How does a protein grip a helical surface where a tryptophan and its greasy neighbours lie beside a run of acidic side chains? Covering hydrocarbon is favourable, but taking water away from a carboxylate has a cost. That was the problem posed by this site on a putative transcriptional regulator from Enterobacteriaceae, and the binder facing it was a nanobody. The structures and binding effects described here were all predicted by computation, and none was measured.

Target sequence: MYLDTSNVQSLKEKLLLCAVNEFAEYGYEGARVDNIVKAAGCSKQTVYHHFGNKENLFIEVLEYTWNDIRQKEKALDFSDLPPQKAIEKIIDFTWDYYIANPWFLKIVHSENQSKGVHYAKSQVS

Starting nanobody: QLQLVESGGGLVQAGGSMRLSCAASRNVPLFFAGWHRQAPGKQRELVAKILLGRTSYADSVKGRFTISRDNTKNTVYLQMNSLKVEDTAVYYCAAIIFSEGETYWGQGTQVTVSS

In silico complex, binder last:
């Protein structure tokens, strides 16, 4: 389990985090909605009500994934940095982020293996 | 499956030196690697990292510890000099292998610094 889901109040958010864990562990093709609903303590009908289908759920996972790193990257201060130092700061941030969030790299790697088809359907900029 | 195998830990007196090694179980370069440590009752903390050719260190170890890499042995080292009792911890090697989408951790090696 990559993300702790025990403190989440919204069932939709809990389902999304359980989905992140399942997709990070098994990739898009290997992930099972049955495992997601078991982890969240609800039914498949609840998942389909909130997300429609497995593909839409994964698109929501991708949006969550990129928004998480983007929000944390926006907190970085690049003021008065020459381009080389800015690049070094981004590399350091990326290491720190990936070490703290191993689920991120697994999700991104899974979508790269799908040649970006799910990302192209997402609203992430 | 990649395993990171740490070695070199043990007991050392304060002011002494010790070198930790972290070897990849197969022939893969460790371009993105680092050392973390966890003292009893404390959270795991970054000690040093080597990202491609650039190194960086936690403030508590700057000037005393040196991280390095030997690409021919697929091994990352942590040279620890002027050791203090507060350096006592389990030391963990970590690496990111971007082509695999994986983050790897070693099993940890105990370093105990006695006064």

Residues are numbered sequentially along each chain, not by an antibody scheme.

In the starting model, the target's W95 was surrounded by the binder's F32 from CDR1, K49 and L51 from CDR2, and I96 from CDR3. The binder's K49 also formed salt bridges with target D92 and D96, while its R54 engaged E88 and D92. Elsewhere, binder F98 lay against target Y98 and L105, binder E102 paired with target K106, and framework W105 touched target I99. Each variant was made from the best design so far, called the parent.

## Variant 1

F32->V + R54->E scored far below the parent. The binder's F32 had rested on target W95, and R54 had bridged to D92 and hydrogen-bonded to the E88 backbone. No reliable pose emerged. Losing the ring and placing an acid among acids were both plausible causes.

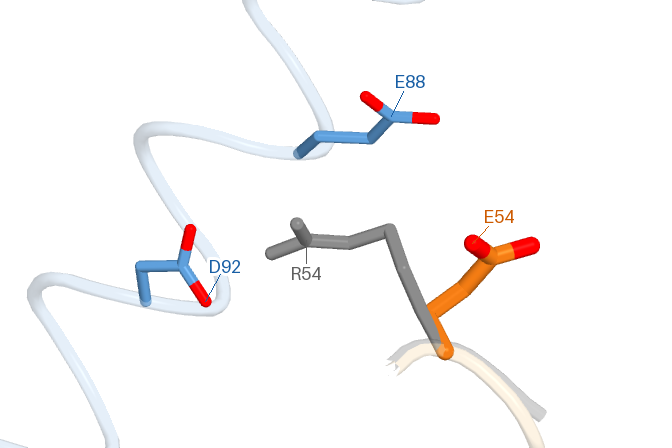
R54->E overlaid on the parent's pose, with the old side chain gray, the new one orange, and target E88 and D92 blue. The close-ups each come from a single predicted structure, whose polar contacts are dashed; some don't hold up in repeat predictions, and the text doesn't count them.

## Variant 2

K49->H + A94->I was predicted to impair binding severely, and the complex could not be modelled with confidence. Histidine, shorter than lysine and mostly neutral, probably could not maintain the salt bridges to target D92 and D96. The effect of enlarging CDR3's A94, which had only grazed target W95 and I99, could not be separated out.

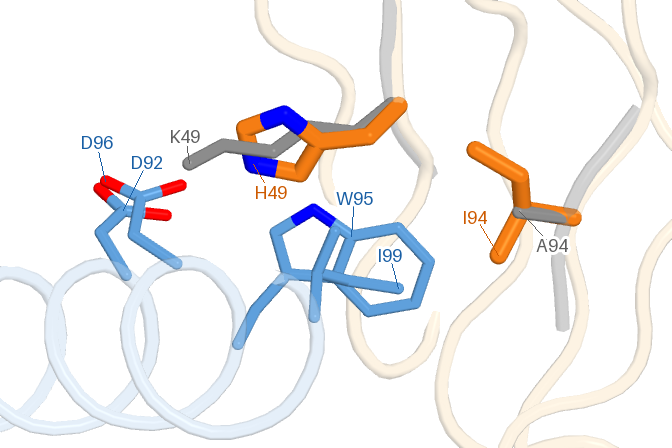
K49->H + A94->I placed on the parent's pose, with target D92, W95, D96 and I99.

## Variant 3

G34->L + I96->L underperformed badly in silico, leaving no trustworthy pose. CDR1's G34 had sat at the edge of target W95, while binder I96 had touched W95, Y98 and I99. Adding bulk at one position or shifting a branch at the other may have spoiled the fit.

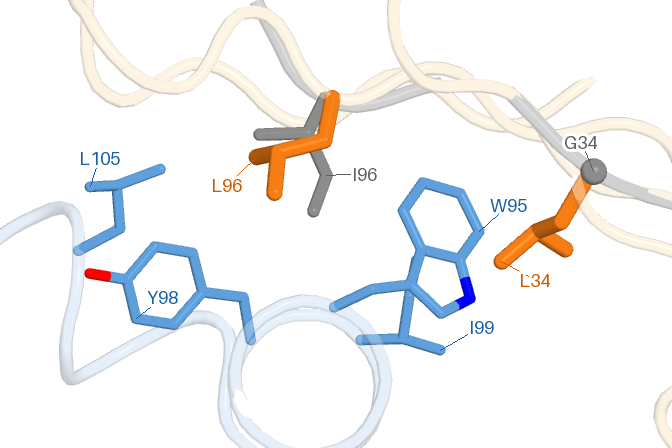
G34->L + I96->L overlaid on the parent's pose, with target W95, Y98, I99 and L105.

## Variant 4

F32->V + R54->L was far inferior by the score, and its placement was uncertain. Leucine avoided the negative charge of variant 1 but could not replace arginine's salt bridge to target D92. Both variants also took the binder's phenyl ring off target W95, a possible shared cause.

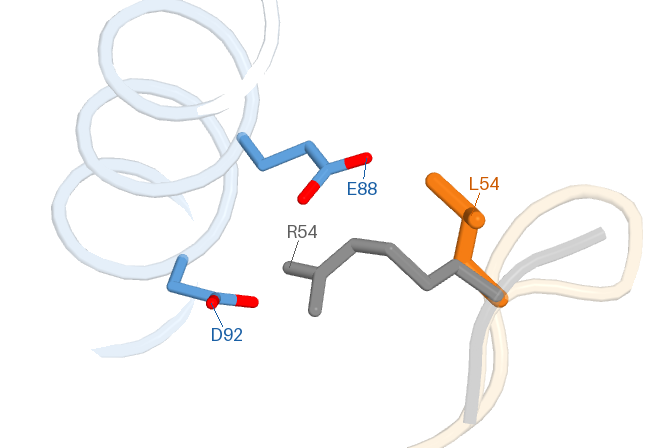
R54->L set on the parent's pose beside target E88 and D92.

## Variant 5

K49->R + F98->G was predicted to diminish binding sharply. Arginine preserved the charge that had faced target D92 and D96, though in a larger shape, while glycine removed the CDR3 ring that had covered target Y98 and L105. With no dependable pose, either change remained suspect.

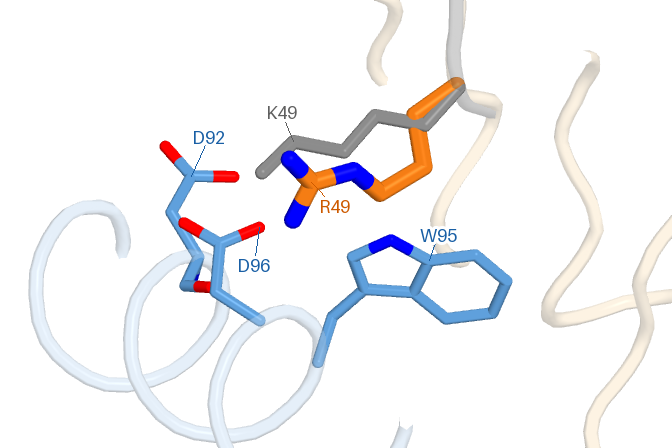
K49->R superimposed on the parent's pose, with target D92, W95 and D96.

## Variant 6

K49->R + G101->D also scored far below the parent, without a convincing pose. Binder F98 was intact this time, so arginine may have fitted poorly where lysine had lain against target W95. However, aspartate also added charge and restricted the backbone where CDR3's glycine had skimmed target L105, K106 and H109.

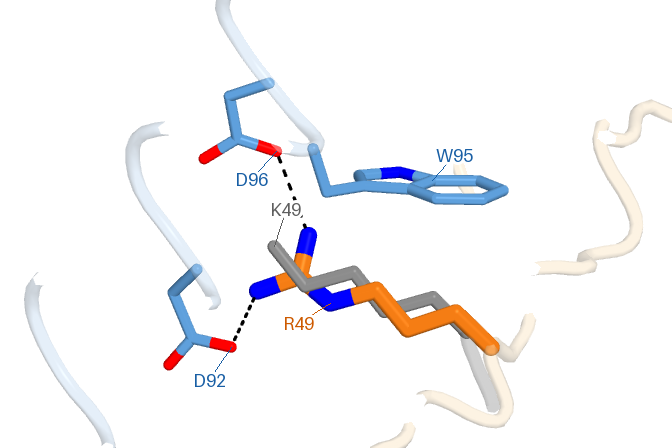
K49->R with target D92, W95 and D96.

## Variant 7

For F32->L + S99->G, the prediction was greatly impaired binding, and no firm pose was found. Leucine remained hydrophobic but lacked the flat face that F32 had offered target W95. CDR3's S99 had hardly met target H109, although glycine there could have loosened the loop.

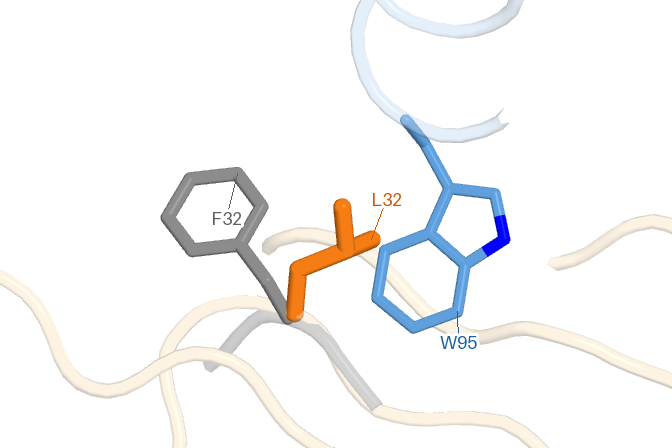
F32->L laid over the parent's pose beside target W95.

## Variant 8

R54->K + E100->Q scored about level with the parent, which was retained. Lysine lost the hydrogen bond to the target's E88 backbone but still touched E88 and bridged to D92, suggesting that the hydrogen bond was dispensable. In CDR3, glutamine only brushed target H109, as glutamate had.

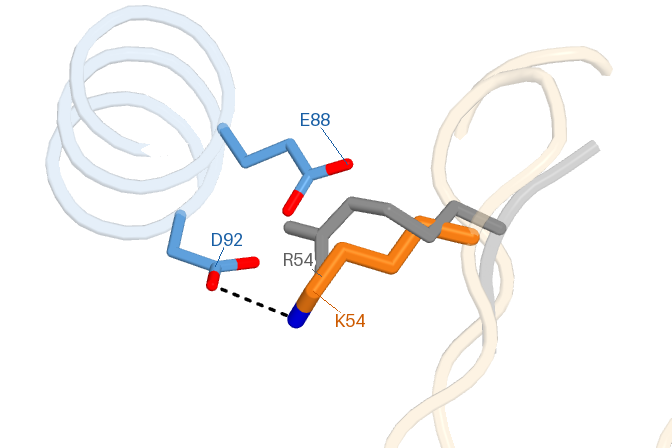
R54->K with target E88 and D92.

## Variant 9

A33->W + R54->H underperformed the parent in silico. Histidine exchanged the contacts with target E88 and D92 for packing against I87 and I91, while CDR1's new tryptophan, like the alanine, scarcely reached target W95. The binder's H36 and L46 now met W95, and its S56 hydrogen-bonded to D92. These gains apparently did not make up for arginine's lost interactions.

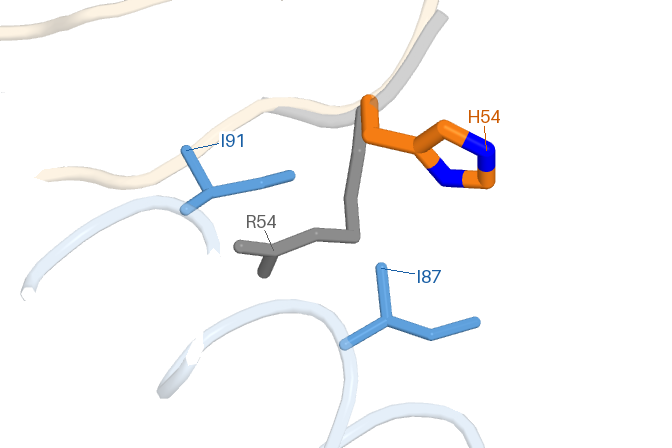
R54->H with target I87 and I91, the parent overlaid on the new pose.

## Variant 10

By the score, I96->F + F98->Y was greatly inferior, and it yielded no credible pose. The original CDR3 pair had together covered target W95, Y98, I99 and L105. Both replacements were larger, so crowding was a possible explanation, as was the cost of burying tyrosine's hydroxyl.

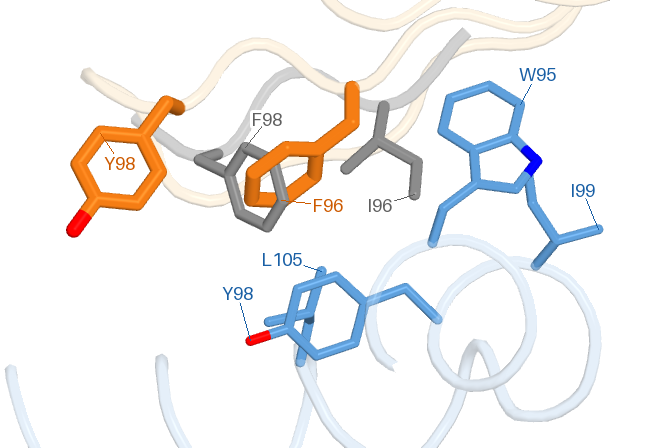
I96->F + F98->Y with target W95, Y98, I99 and L105.

## Variant 11

I96->L + S99->Q left predicted binding essentially unchanged and was not adopted. Leucine kept contact with target W95 and Y98 but lost I99, and glutamine stayed at the fringe of target H109. Since leucine was tolerated here, G34->L became the likelier source of trouble in variant 3.

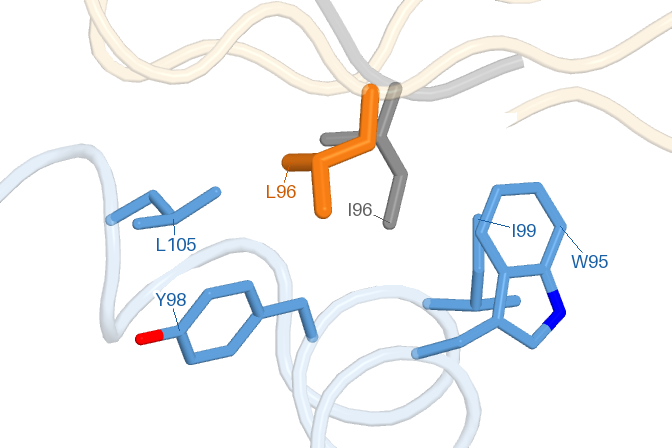
I96->L with target W95, Y98, I99 and L105.

## Variant 12

G53->S + A94->V outperformed the parent in silico. Where alanine had hardly reached target W95 and I99, valine settled against both. Position 53 in CDR2 made no persistent target contact before or after, and binder K49 lost its bridge to target D92. Better hydrophobic filling was the likeliest explanation, though serine's part was not isolated. Both mutations passed into the new parent.

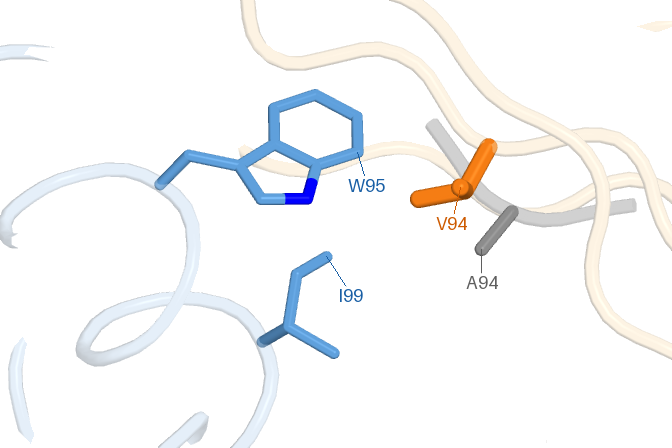
A94->V with target W95 and I99.

## Variant 13

K49->S + L51->N scored far below this new parent and could not be placed reliably. Binder K49 had touched target W95 and paired with D96, while L51 had leaned on I91, D92 and W95. Two short, neutral, polar side chains presumably sacrificed both the charge pairing and the hydrocarbon cover.

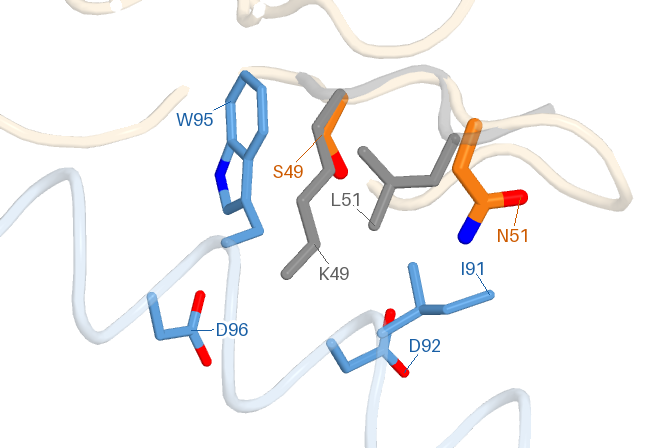
K49->S + L51->N overlaid on the parent's pose, with target I91, D92, W95 and D96.

## Variant 14

K49->T + F98->E was predicted to diminish binding greatly, with no clear pose. Threonine could not supply lysine's salt bridge to target D96. Glutamate, meanwhile, put a charge where the binder's ring had met target T94 and Y98, probably an expensive place to shed water.

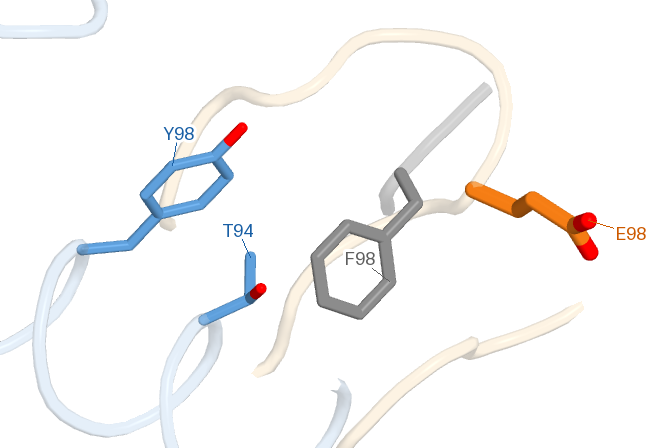
F98->E placed on the parent's pose, with target T94 and Y98.

## Variant 15

F32->V + F98->Q underperformed by a wide margin in silico. The binder lost two rings, one from target I91 and W95, the other from T94 and Y98. The pose was unresolved, but the result suggested that losing aromatic packing was costly even with every charged residue retained.

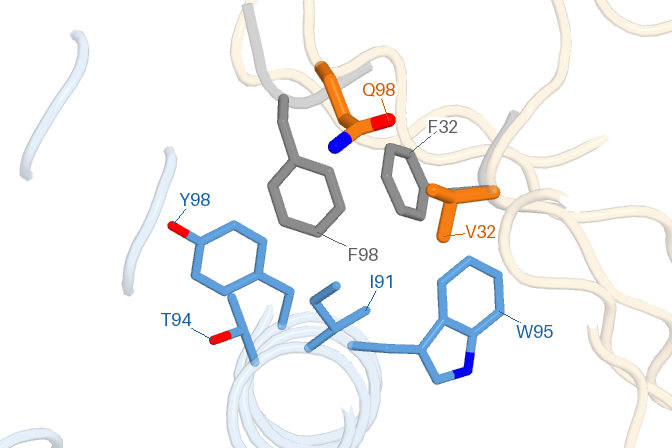
F32->V + F98->Q set on the parent's pose, with target I91, T94, W95 and Y98.

## Variant 16

L51->R + F98->R was far inferior by the score. The binder's R51 still touched target I91 and W95, and both it and K49 gained bridges to D92. However, binder R54 lost its own D92 bridge and its hydrogen bond to E88, while R98 kept target Y98 but lost T94. The added charges seemed to displace existing interactions, and may have been costly to bury.

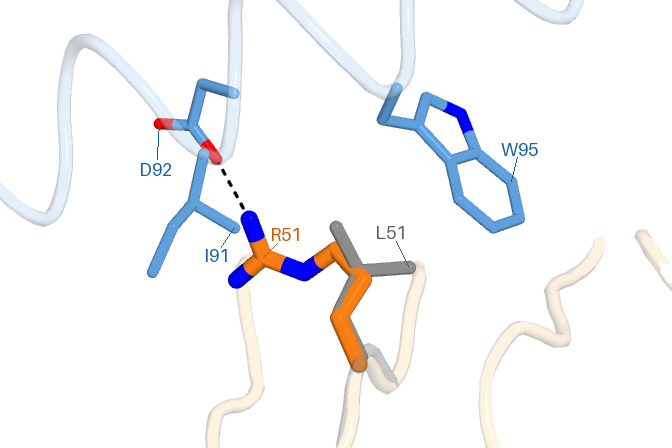
L51->R with target I91, D92 and W95, the parent superimposed on the new pose.

## Variant 17

V94->W + I96->N was predicted to impair binding heavily, and no reliable complex emerged. Both original CDR3 residues had pressed against target W95 and I99, with I96 also reaching Y98. Tryptophan may have overfilled the space that valine occupied, while asparagine brought a polar amide to a greasy patch.

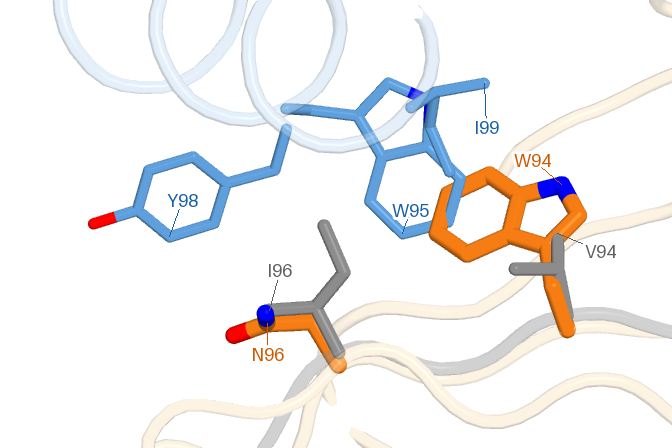
V94->W + I96->N laid over the parent's pose, with target W95, Y98 and I99.

## Variant 18

R54->K + T103->I scored above the parent. In CDR3, isoleucine packed against target Y98 and L105, which threonine had only skirted. Lysine stayed against target E88 but lost the backbone hydrogen bond and the D92 bridge, while binder K49 regained its bridge to D92. Because R54->K had been part of a neutral pair in variant 8, the new hydrophobic contact seemed the likelier contributor. Both mutations were carried forward.

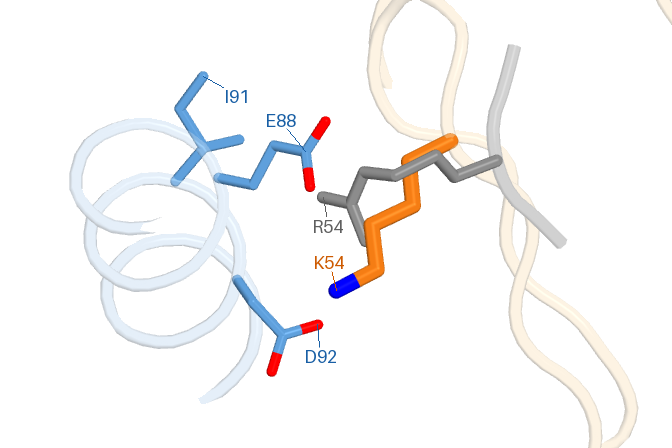
R54->K with target E88, I91 and D92.

## Variant 19

S56->K + E100->R was predicted to boost binding, and both mutations were kept. In CDR2, serine had made no lasting target contact, whereas lysine formed a salt bridge with D92. Arginine, like glutamate before it, only grazed target H109. Binder F98 gained contact with target W95, but binder E102 lost a hydrogen bond to H109, and K54 came near the like charge of target K85. The new bridge and packing plausibly outweighed those costs.

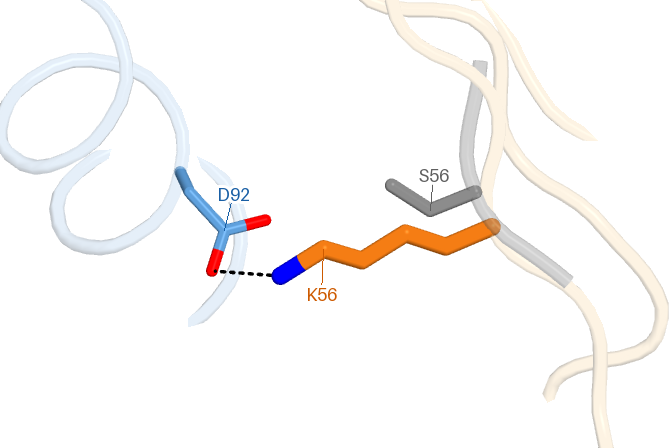
S56->K with target D92.

## What the predictions favoured

Variant 19 was the best design overall and scored far above the start. It carried G53->S + R54->K + S56->K + A94->V + E100->R + T103->I, and its interface was modelled with confidence.

Final nanobody: QLQLVESGGGLVQAGGSMRLSCAASRNVPLFFAGWHRQAPGKQRELVAKILLSKTKYADSVKGRFTISRDNTKNTVYLQMNSLKVEDTAVYYCVAIIFSRGEIYWGQGTQVTVSS

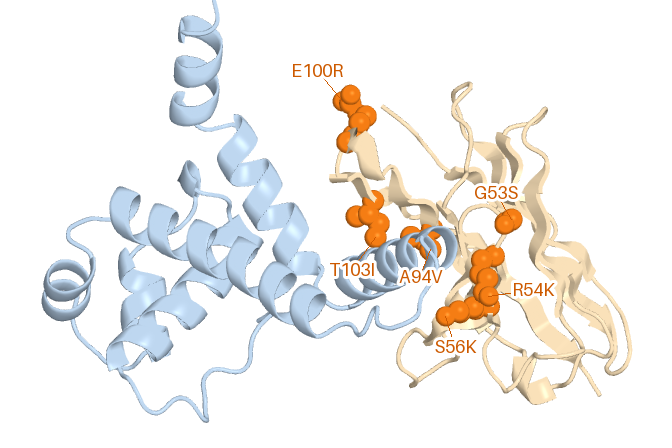
The whole final complex, with the target pale blue, the binder pale orange, and side chains that differ from the start as orange spheres.

The predictions favoured a closely fitted hydrophobic cover over the target's W95 and its neighbours I91, Y98, I99 and L105. The binder supplied it with phenyl rings at 32 and 98, leucine at 51, and isoleucine at 96, where leucine was also tolerated. Modest hydrophobic additions, valine at 94 and isoleucine at 103, accompanied two of the gains.

Beside that patch, they favoured lysines at binder positions 49 and 56, the first pairing with target D92 and D96 and the second with D92. Position 54 accepted either arginine or lysine, whereas every variant that replaced K49, even with arginine, scored far lower.

Because mutations came in pairs, the warnings were inferences too. The predictions argued against removing the binder's two phenyl rings, putting polar or charged groups at 51, 96 or 98, giving up the positive charge at 49 or 54, adding bulk at 34, or forcing large aromatic residues into 94 or 96. What they favoured for this target was snug hydrocarbon around its tryptophan, with flexible positive side chains reaching the acids alongside.